The target is 4'-phosphopantetheinyl transferase from Hyphomicrobiales.

Target sequence: MWERVVEVTAIFPGDTQVYLAQIGPPAPSLAEMSILSIEERTRAGVFELPFLRSRFVWRRVLLRTVIAARLGCRPDEVDLRSSSMGRPFVAGAEVDFSMSHSRDVALITVTSGCGRIGVDVEAVLPIPDQEQIAEVAFTTQERRELRRYDLSSEAFYRIWTCKEACLKAIGTGFQLDPRAVEIGIMDLAAPTVRRAPGSSRLSLMCFEPTNGYTAALALQPEE

Starting nanobody, numbered sequentially along the chain: DVQLVESGGGSVQAGGSLRLSCAASGKTDSIKAFGWFRQAPGKEREGVAAGTTDDDDTLYADSVKGRFTVSLDNAENTVYLQMNSLKPEDTALYYCAAANFRLSSSLNAKLYLYWGQGTQVTVSS

The predicted pose of the binder on its target:
Amino acid sequence: MWERVVEVTAIFPGDTQVYLAQIGPPAPSLAEMSILSIEERTRAGVFELPFLRSRFVWRRVLLRTVIAARLGCRPDEVDLRSSSMGRPFVAGAEVDFSMSHSRDVALITVTSGCGRIGVDVEAVLPIPDQEQIAEVAFTTQERRELRRYDLSSEAFYRIWTCKEACLKAIGTGFQLDPRAVEIGIMDLAAPTVRRAPGSSRLSLMCFEPTNGYTAALALQPEE
Amino acid sequence: DVQLVESGGGSVQAGGSLRLSCAASGKTDSIKAFGWFRQAPGKEREGVAAGTTDDDDTLYADSVKGRFTVSLDNAENTVYLQMNSLKPEDTALYYCAAANFRLSSSLNAKLYLYWGQGTQVTVSS
């Protein structure tokens, strides 16, 4: 299991650890399946395509492995639950986590007790209907800045992953208009949060976890 | 370049069940999120249920929670809405919607780019 996981060595806000995980072939074994809860094994069973099922099982197994190492327990002992707003959490523990995946790559992030963390990762690929998506999800200023980068996929995904990470950290993203978070990409290597609910406390970091991918991590400190 | 076709609507007595289907065609590999919306006569369109194509993260309106279930068939690019314990208040034109990006599951109709024509659900008392 740990052979699929590499800790990202950048400096992240708080006491956050970030892991790059491989969720592709080969498929998980019965031993890895036994780590999952009954609910997780049932959810795995609804995937019709074997590769989607394998990605789901690997994500959950590796998430449990990373959290368990932080807590000093076995992976099968991690009590993963969902809040009333649908945000997953670890019952009985003072950690927060966020996970995102794109294709065979996942990011798993864990932080202790000081706030809410959000992470997003995307393969940087051509985007059909990019301008239509931007009209719905991006602010006027973000669209103006995207045009300065000639509508590049990299610039698009920098805005997108930063917004998603921020929305996840805020924790109400299921019903929040994504334009309530405004990202600045005047410097593509160092995106900023220009506006967000509670934005004075929101930390944002952008990075490339592996070749061909872009990612963002956001932390909203607790008060 | 994504077409959505709803089916499964109809008339049913209160307490009954219906299952709606939404088949996606065209550039379906770009779809990241699906949603179900409804509009009753004289009312605004409202979100009913939402989910994503690569996760089983789902969201329901409070008015349908526990009665309606959304499910996904990723291989067939088809989203289902199982509606149980139907009430006259559920009478509406039901729409399927899709987005080619995912910021989170959402009941906000403005985040969806593709829409079906709707299927009528009528619940009589």
């Amino acid at each position: 299991m740990w052979e699929r996981v590499v800790e990202v060595t950048a400096i992240f806000p708080g006491d956050t650890q970030v892991y790059l995980a491989q969720i592709g072939p080969p498929a998980p074994s019965l031993a890895e399946m036994s780590i999952l809860s009954i609910e997780e094994r049932t959810r795995a069973g609804v995937f019709e395509l074997p590769f989607l099922r394998s990605r789901f099982v690997w994500r959950r197994v590796l998430l449990r492995t990373v959290i368990a190492a932080r807590l000093g327990c076995r992976p099968d002992e991690v009590d993963l639950r969902s809040s009333s707003m649908g945000r997953p959490f670890v019952a009985g523990a003072e950690v927060d986590f966020s996970m995102s995946h794109s294709r065979d790559v996942a990011l798993i992030t864990v932080t202790s007790g000081c706030g809410r963390i959000g992470v997003d990762v995307e393969a940087v690929l051509p985007i059909p209907d990019q301008e239509q998506i931007a009209e719905v999800a991006f602010t006027t200023q973000e669209r103006r800045e995207l045009r300065r980068y000639d509508l590049s996929s990299e610039a698009f995904y920098r805005i997108w992953t930063c917004k998603e990470a921020c929305l996840k950290a805020i924790g109400t993203g299921f019903q929040l208009d994504p334009r309530a978070v405004e990202i600045g990409i005047m410097d593509l290597a160092a995106p900023t949060v220009r506006r967000a609910p509670g934005s004075s406390r929101l930390s944002l970091m952008c990075f490339e976890p592996t070749n061909g991918y872009t990612a963002a991590l956001a932390l909203q400190p607790e008060e | 370049d994504v077409q959505l076709v709803e089916s499964g609507g109809g008339s049913v007595q209160a307490g009954g069940s219906l299952r709606l289907s939404c088949a996606a065609s065209g550039k379906t590999d770009s779809i990241k999120a699906f949603g179900w919306f409804r509009q009753a006569p004289g009312k605004e369109r409202e979100g009913v249920a939402a989910g994503t194509t690569d996760d089983d993260d789902t969201l329901y309106a409070d008015s349908v929670k526990g009665r309606f279930t959304v499910s996904l068939d990723n291989a067939e690019n088809t989203v289902y809405l199982q509606m149980n314990s139907l009430k006259p208040e559920d009478t509406a034109l039901y729409y399927c919607a899709a987005a080619n990006f995912r910021l989170s599951s959402s009941l906000n109709a403005k985040l969806y780019l593709y829409w079906g024509q709707g299927t009528q659900v009528t619940v009589s008392s």

Every structure and binding outcome described here is predicted by computation, and none is measured.

## Variant 1: S106L and Y114V

The binder edits S106L and Y114V, both in the CDR3 loop, are computed to be neutral, so the starting design stays. S106 hydrogen-bonds to the backbone of target F174, and Y114 to target D129. Neither replacement makes a steady contact, which suggests that these bonds are dispensable in this pose.

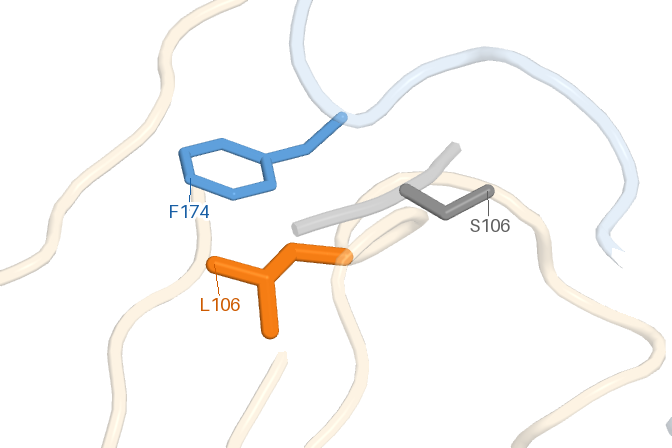
S106L near target F174, with the old side chain gray, the new one orange and the target blue. Each close-up shows one of several predicted models, with close polar atoms joined by dashes; only those that persist from model to model count as bonds in the text.

## Variant 2: F101K

F101K, in CDR3, is computed to be unfavorable. The phenylalanine rests against target I133, V136 and W160, whereas the lysine variant has no reliably predicted binding mode. The likely cause is the cost of burying a charge among nonpolar side chains.

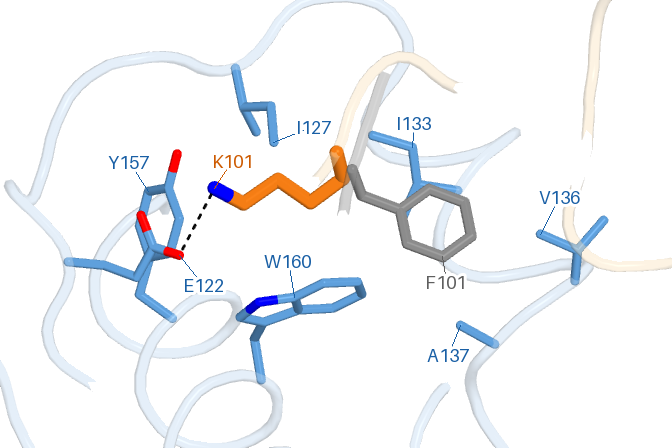
F101K with target I133, V136, Y157 and W160.

## Variant 3: F101L and L113M

Together, the CDR3 edits F101L and L113M make little computed difference and are not kept. L101 retains target I133 and W160 and exchanges V136 for F156 and Y157. Binder position 113 moves from target Q132 and V136 to I133. An aromatic ring appears unnecessary at 101.

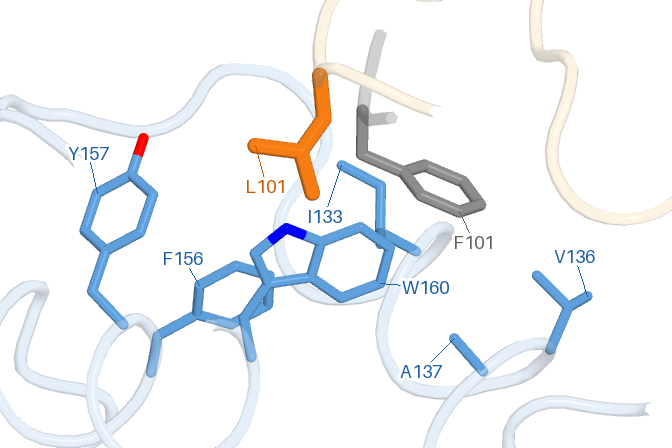
F101L with target I133, F156, Y157 and W160.

## Variant 4: D56S and L103G

Pairing D56S in CDR2 with L103G in CDR3 is computed to be neutral, leaving the starting design in place. Position 56 trades a salt bridge with target R43 for packing against F47, and glycine gives up most of the leucine's contact with target W160, E164 and P178. Binder R102 may compensate, gaining a salt bridge to target E122 and a hydrogen bond to the H101 backbone.

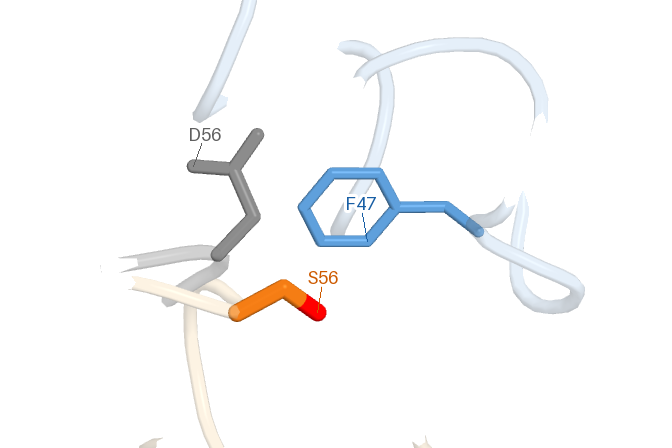
D56S near target F47, with the old binder laid onto the new pose.

## Variant 5: L111W and Y114G

L111W with Y114G, both in CDR3, is computed to be unfavorable. Beforehand, L111 lies against target V136 and P178 and Y114 bonds to target D129; afterward, the binder cannot be placed with confidence. Since variant 1 tolerates losing the tyrosine, the bulky tryptophan is suspect, although glycine could also loosen the loop.

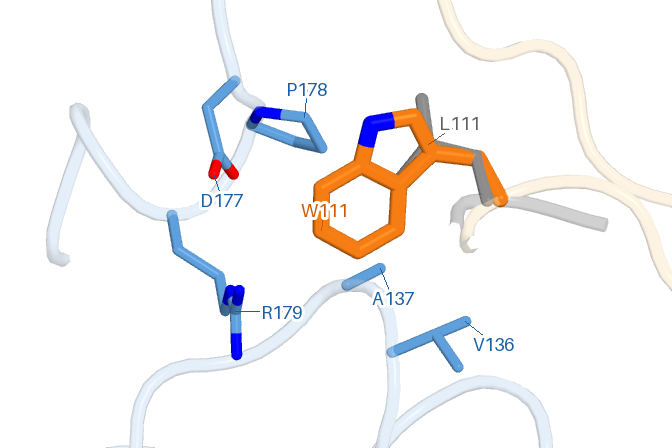
L111W with target V136, A137 and P178.

## Variant 6: R102L and L103I

The adjacent CDR3 edits R102L and L103I are computed to be unfavorable. In the starting design, R102 bonds through its backbone to target W160, and L103 meets target W160, E164 and P178. Removing the arginine should relieve repulsion from nearby target K168, yet no dependable complex emerges. Either the lost charge or isoleucine's branching could be responsible.

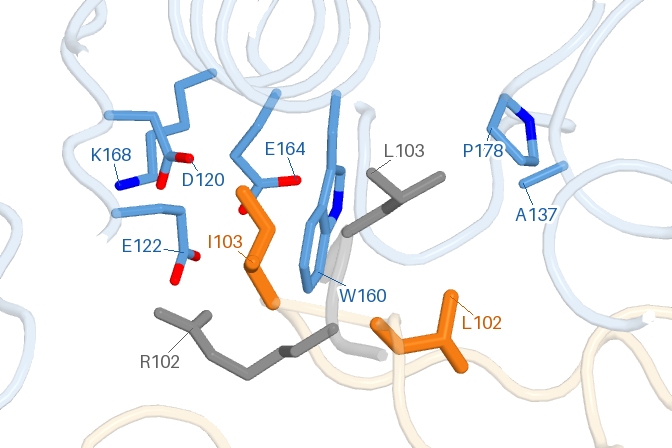
R102L and L103I laid onto the earlier design's pose, near target E122, W160, E164 and K168.

## Variant 7: L111Q

On its own, L111Q is computed to be unfavorable. Leucine covers target V136 and P178, and with glutamine the binder's placement becomes uncertain. A polar amide probably makes a poor substitute on this nonpolar surface, despite its similar size.

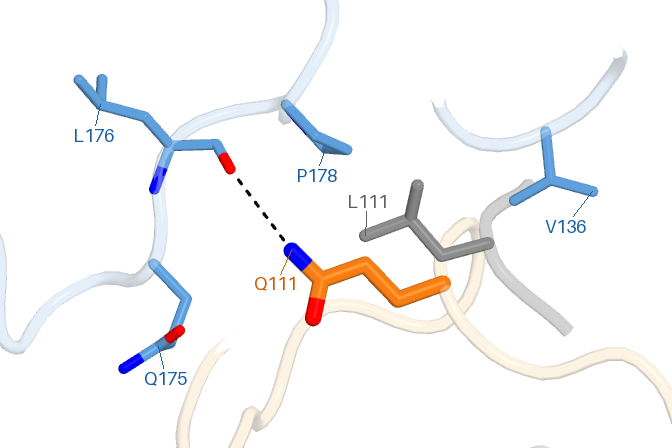
L111Q with target V136, L176 and P178.

## Variant 8: F101I

F101I is computed to be favorable and gives the best design so far. Isoleucine keeps target I133 and W160 and contacts F156 in place of V136. The pose shifts, and binder R102 gains a salt bridge to target E122. Leucine brings no gain in variant 3, albeit alongside another edit, so shape may matter as well as hydrophobicity.

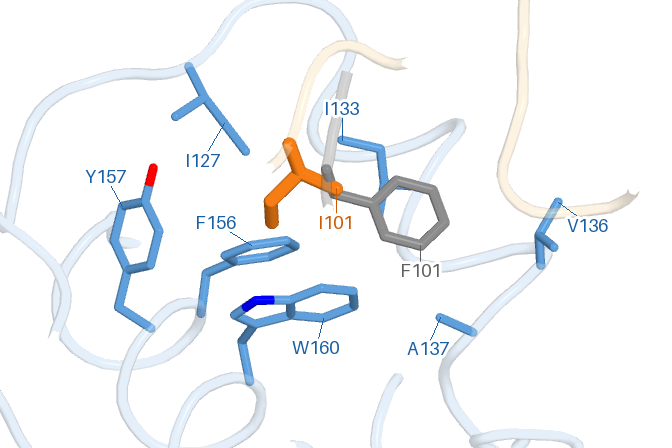
F101I with target I133, V136, F156 and W160.

## Variant 9: D55S and N100S

Adding D55S in CDR2 and N100S in CDR3 is computed to be favorable, and both carry forward. S100 keeps the hydrogen bond that asparagine makes to target D129 in the shifted pose and adds one to the P128 backbone. Position 55 grazes target F47 before, and R59 and H101 as well after. The added bond may explain the gain, but neither edit is tested alone.

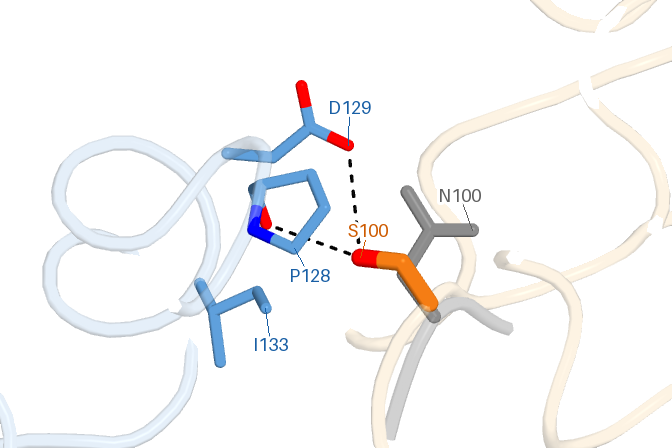
N100S with target P128, D129 and I133.

## Variant 10: S55P and S106M

The combination of S55P and S106M is computed to be unfavorable. Proline settles against target F47, which serine only brushes, while position 106 remains in slight contact with target F174. Elsewhere, the binder gains two polar interactions and loses the packing of its K110 against target V136. These contacts do not clearly explain the decline.

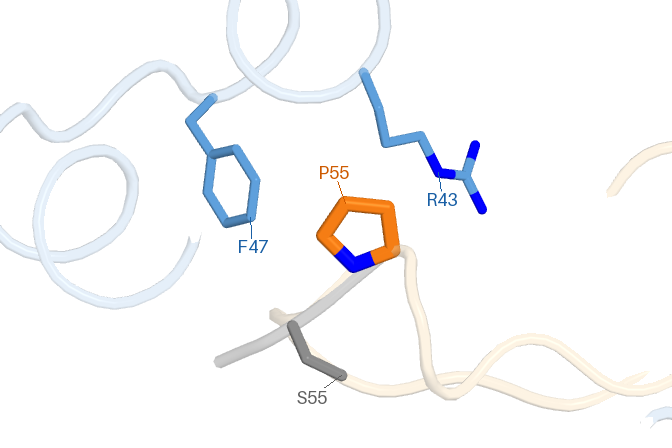
S55P near target R43 and F47, with the old binder laid onto the new pose.

## Variant 11: S55D and A99V

S55D, which restores the starting aspartate, and A99V in CDR3 are jointly computed to be favorable, making this the best design so far. Valine reaches target I133, where alanine has no steady contact, and position 55 keeps its glancing contacts. Binder S104 and S105 gain hydrogen bonds to target E164 and L176, while S100 loses its bond to target D129. The loop may be better seated overall.

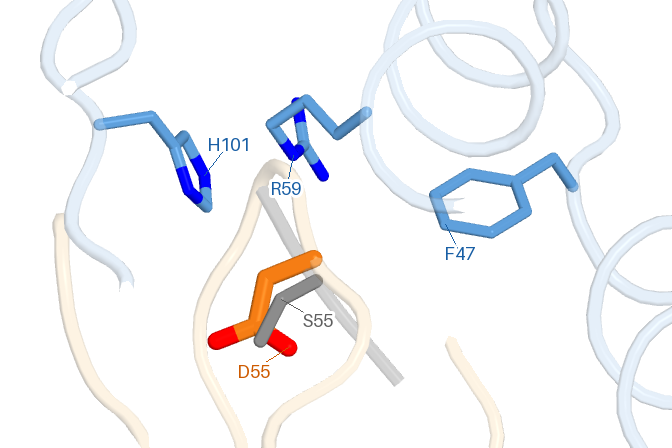
S55D with target F47, R59 and H101.

## Variant 12: S105I and L111Q

The CDR3 pair S105I and L111Q is computed to be strongly unfavorable. Isoleucine cannot reproduce serine's hydrogen bond to the backbone of target L176. Glutamine holds target P178 but loses V136 and A137, and the backbone bond between binder S106 and target F174 also disappears. Variant 7 implicates L111Q, though both edits may contribute.

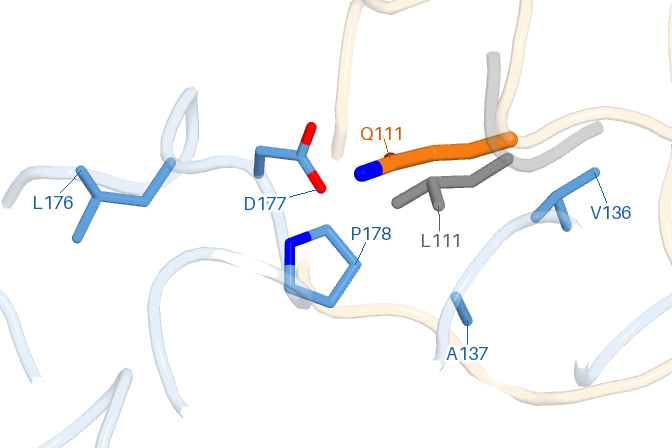
L111Q with target V136, A137 and P178.

## Variant 13: L103Q

L103Q is computed to be neutral and is not adopted. Glutamine lies against target W160 just as leucine does. Unlike position 111, this site appears to depend little on hydrophobicity, consistent with its tolerance of glycine in variant 4.

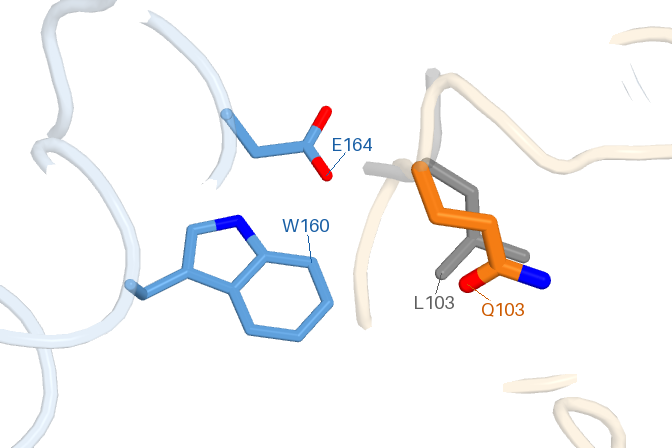
L103Q with target W160 and E164.

## Variant 14: R102W

The single edit R102W is computed to be strongly unfavorable. Arginine forms a salt bridge with target E122 and hydrogen bonds to the backbones of H101 and V121. Tryptophan only skims target W160 and E164, and binder V99, S100 and S104 lose contacts too. The long, charged side chain seems to anchor the surrounding loop.

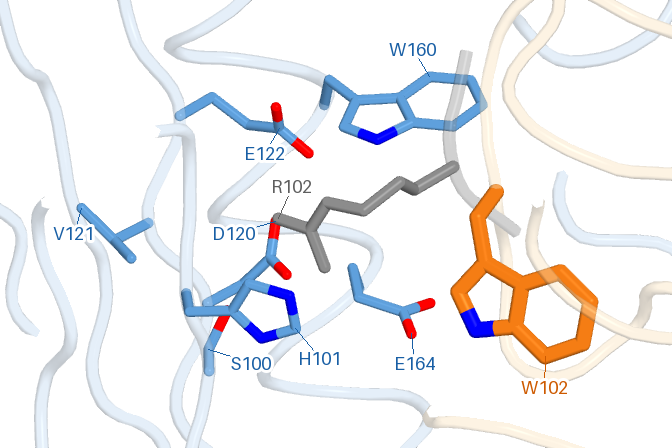
R102W with target H101, V121, E122, W160 and E164.

## Variant 15: D55G and D56E

In CDR2, D55G with D56E is computed to be unfavorable. G55 replaces light contacts with a backbone hydrogen bond to target R43. Position 56 leaves target F56 for a salt bridge with R59 and packing against H101, while binder S100 stops packing against target P128. The new bonds may not repay the lost packing or glycine's flexibility.

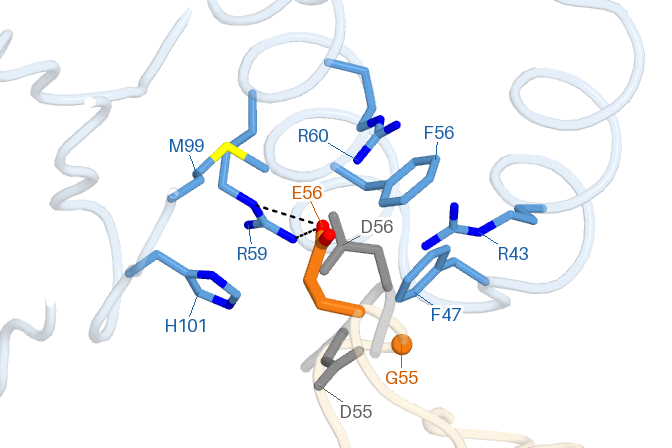
D55G and D56E with target R43, F56, R59 and H101.

## Variant 16: S100M and S106A

S100M and S106A together are computed to be favorable and are kept. Methionine gives up serine's hydrogen bond to target P128 but still packs there. Alanine preserves the bond to target F174, which now runs between backbones and needs no hydroxyl. Binder L113 and Y114 gain packing against target V136 and D129, respectively, possibly outweighing V99's lost contact with target I133.

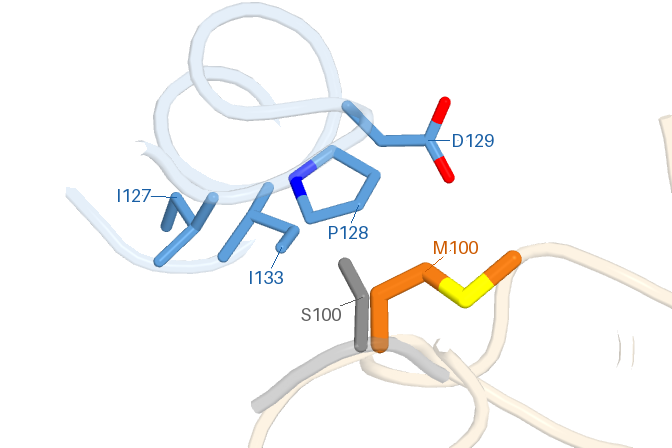
S100M with target I127, P128, D129 and I133.

## The overall best design

Variant 16 is the overall best, computed to be far more favorable than the start, with a confidently predicted interface. Its net edits are A99V, N100M, F101I and S106A.

Final sequence: DVQLVESGGGSVQAGGSLRLSCAASGKTDSIKAFGWFRQAPGKEREGVAAGTTDDDDTLYADSVKGRFTVSLDNAENTVYLQMNSLKPEDTALYYCAAVMIRLSSALNAKLYLYWGQGTQVTVSS

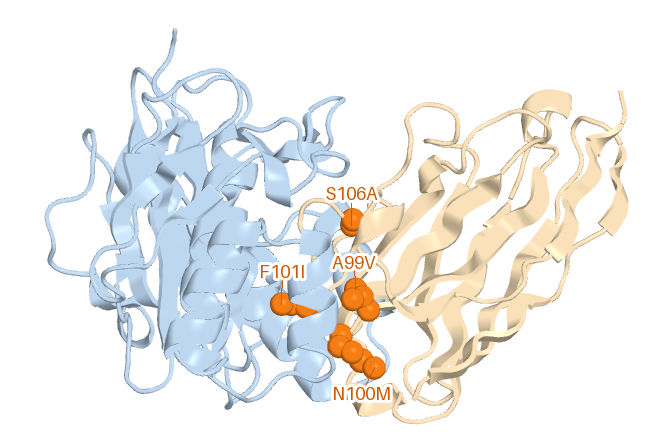
The final complex, with the target pale blue, the binder pale orange and side chains that differ from the start as orange spheres.

## What the predictions favor

CDR3 carries most of the modelled interface. The predictions favor isoleucine at binder position 101 against target I133, F156 and W160, arginine at 102 paired with target E122, and leucine at 111 over target V136, A137 and P178. Binder S104 and S105 supply hydrogen bonds to target E164 and L176, and a small residue at 106 suffices for backbone pairing with target F174. V99 and M100 are supported only as members of paired edits, and position 103 is permissive. In CDR2, D55 and D56 end up paired with target R59 and R43, although serine is tolerated at either in earlier designs.

The predictions disfavor lysine at 101, nonpolar or aromatic replacements for R102, and glutamine at 111. Paired edits also argue, less directly, against tryptophan at 111, isoleucine at 105, and proline or glycine at 55.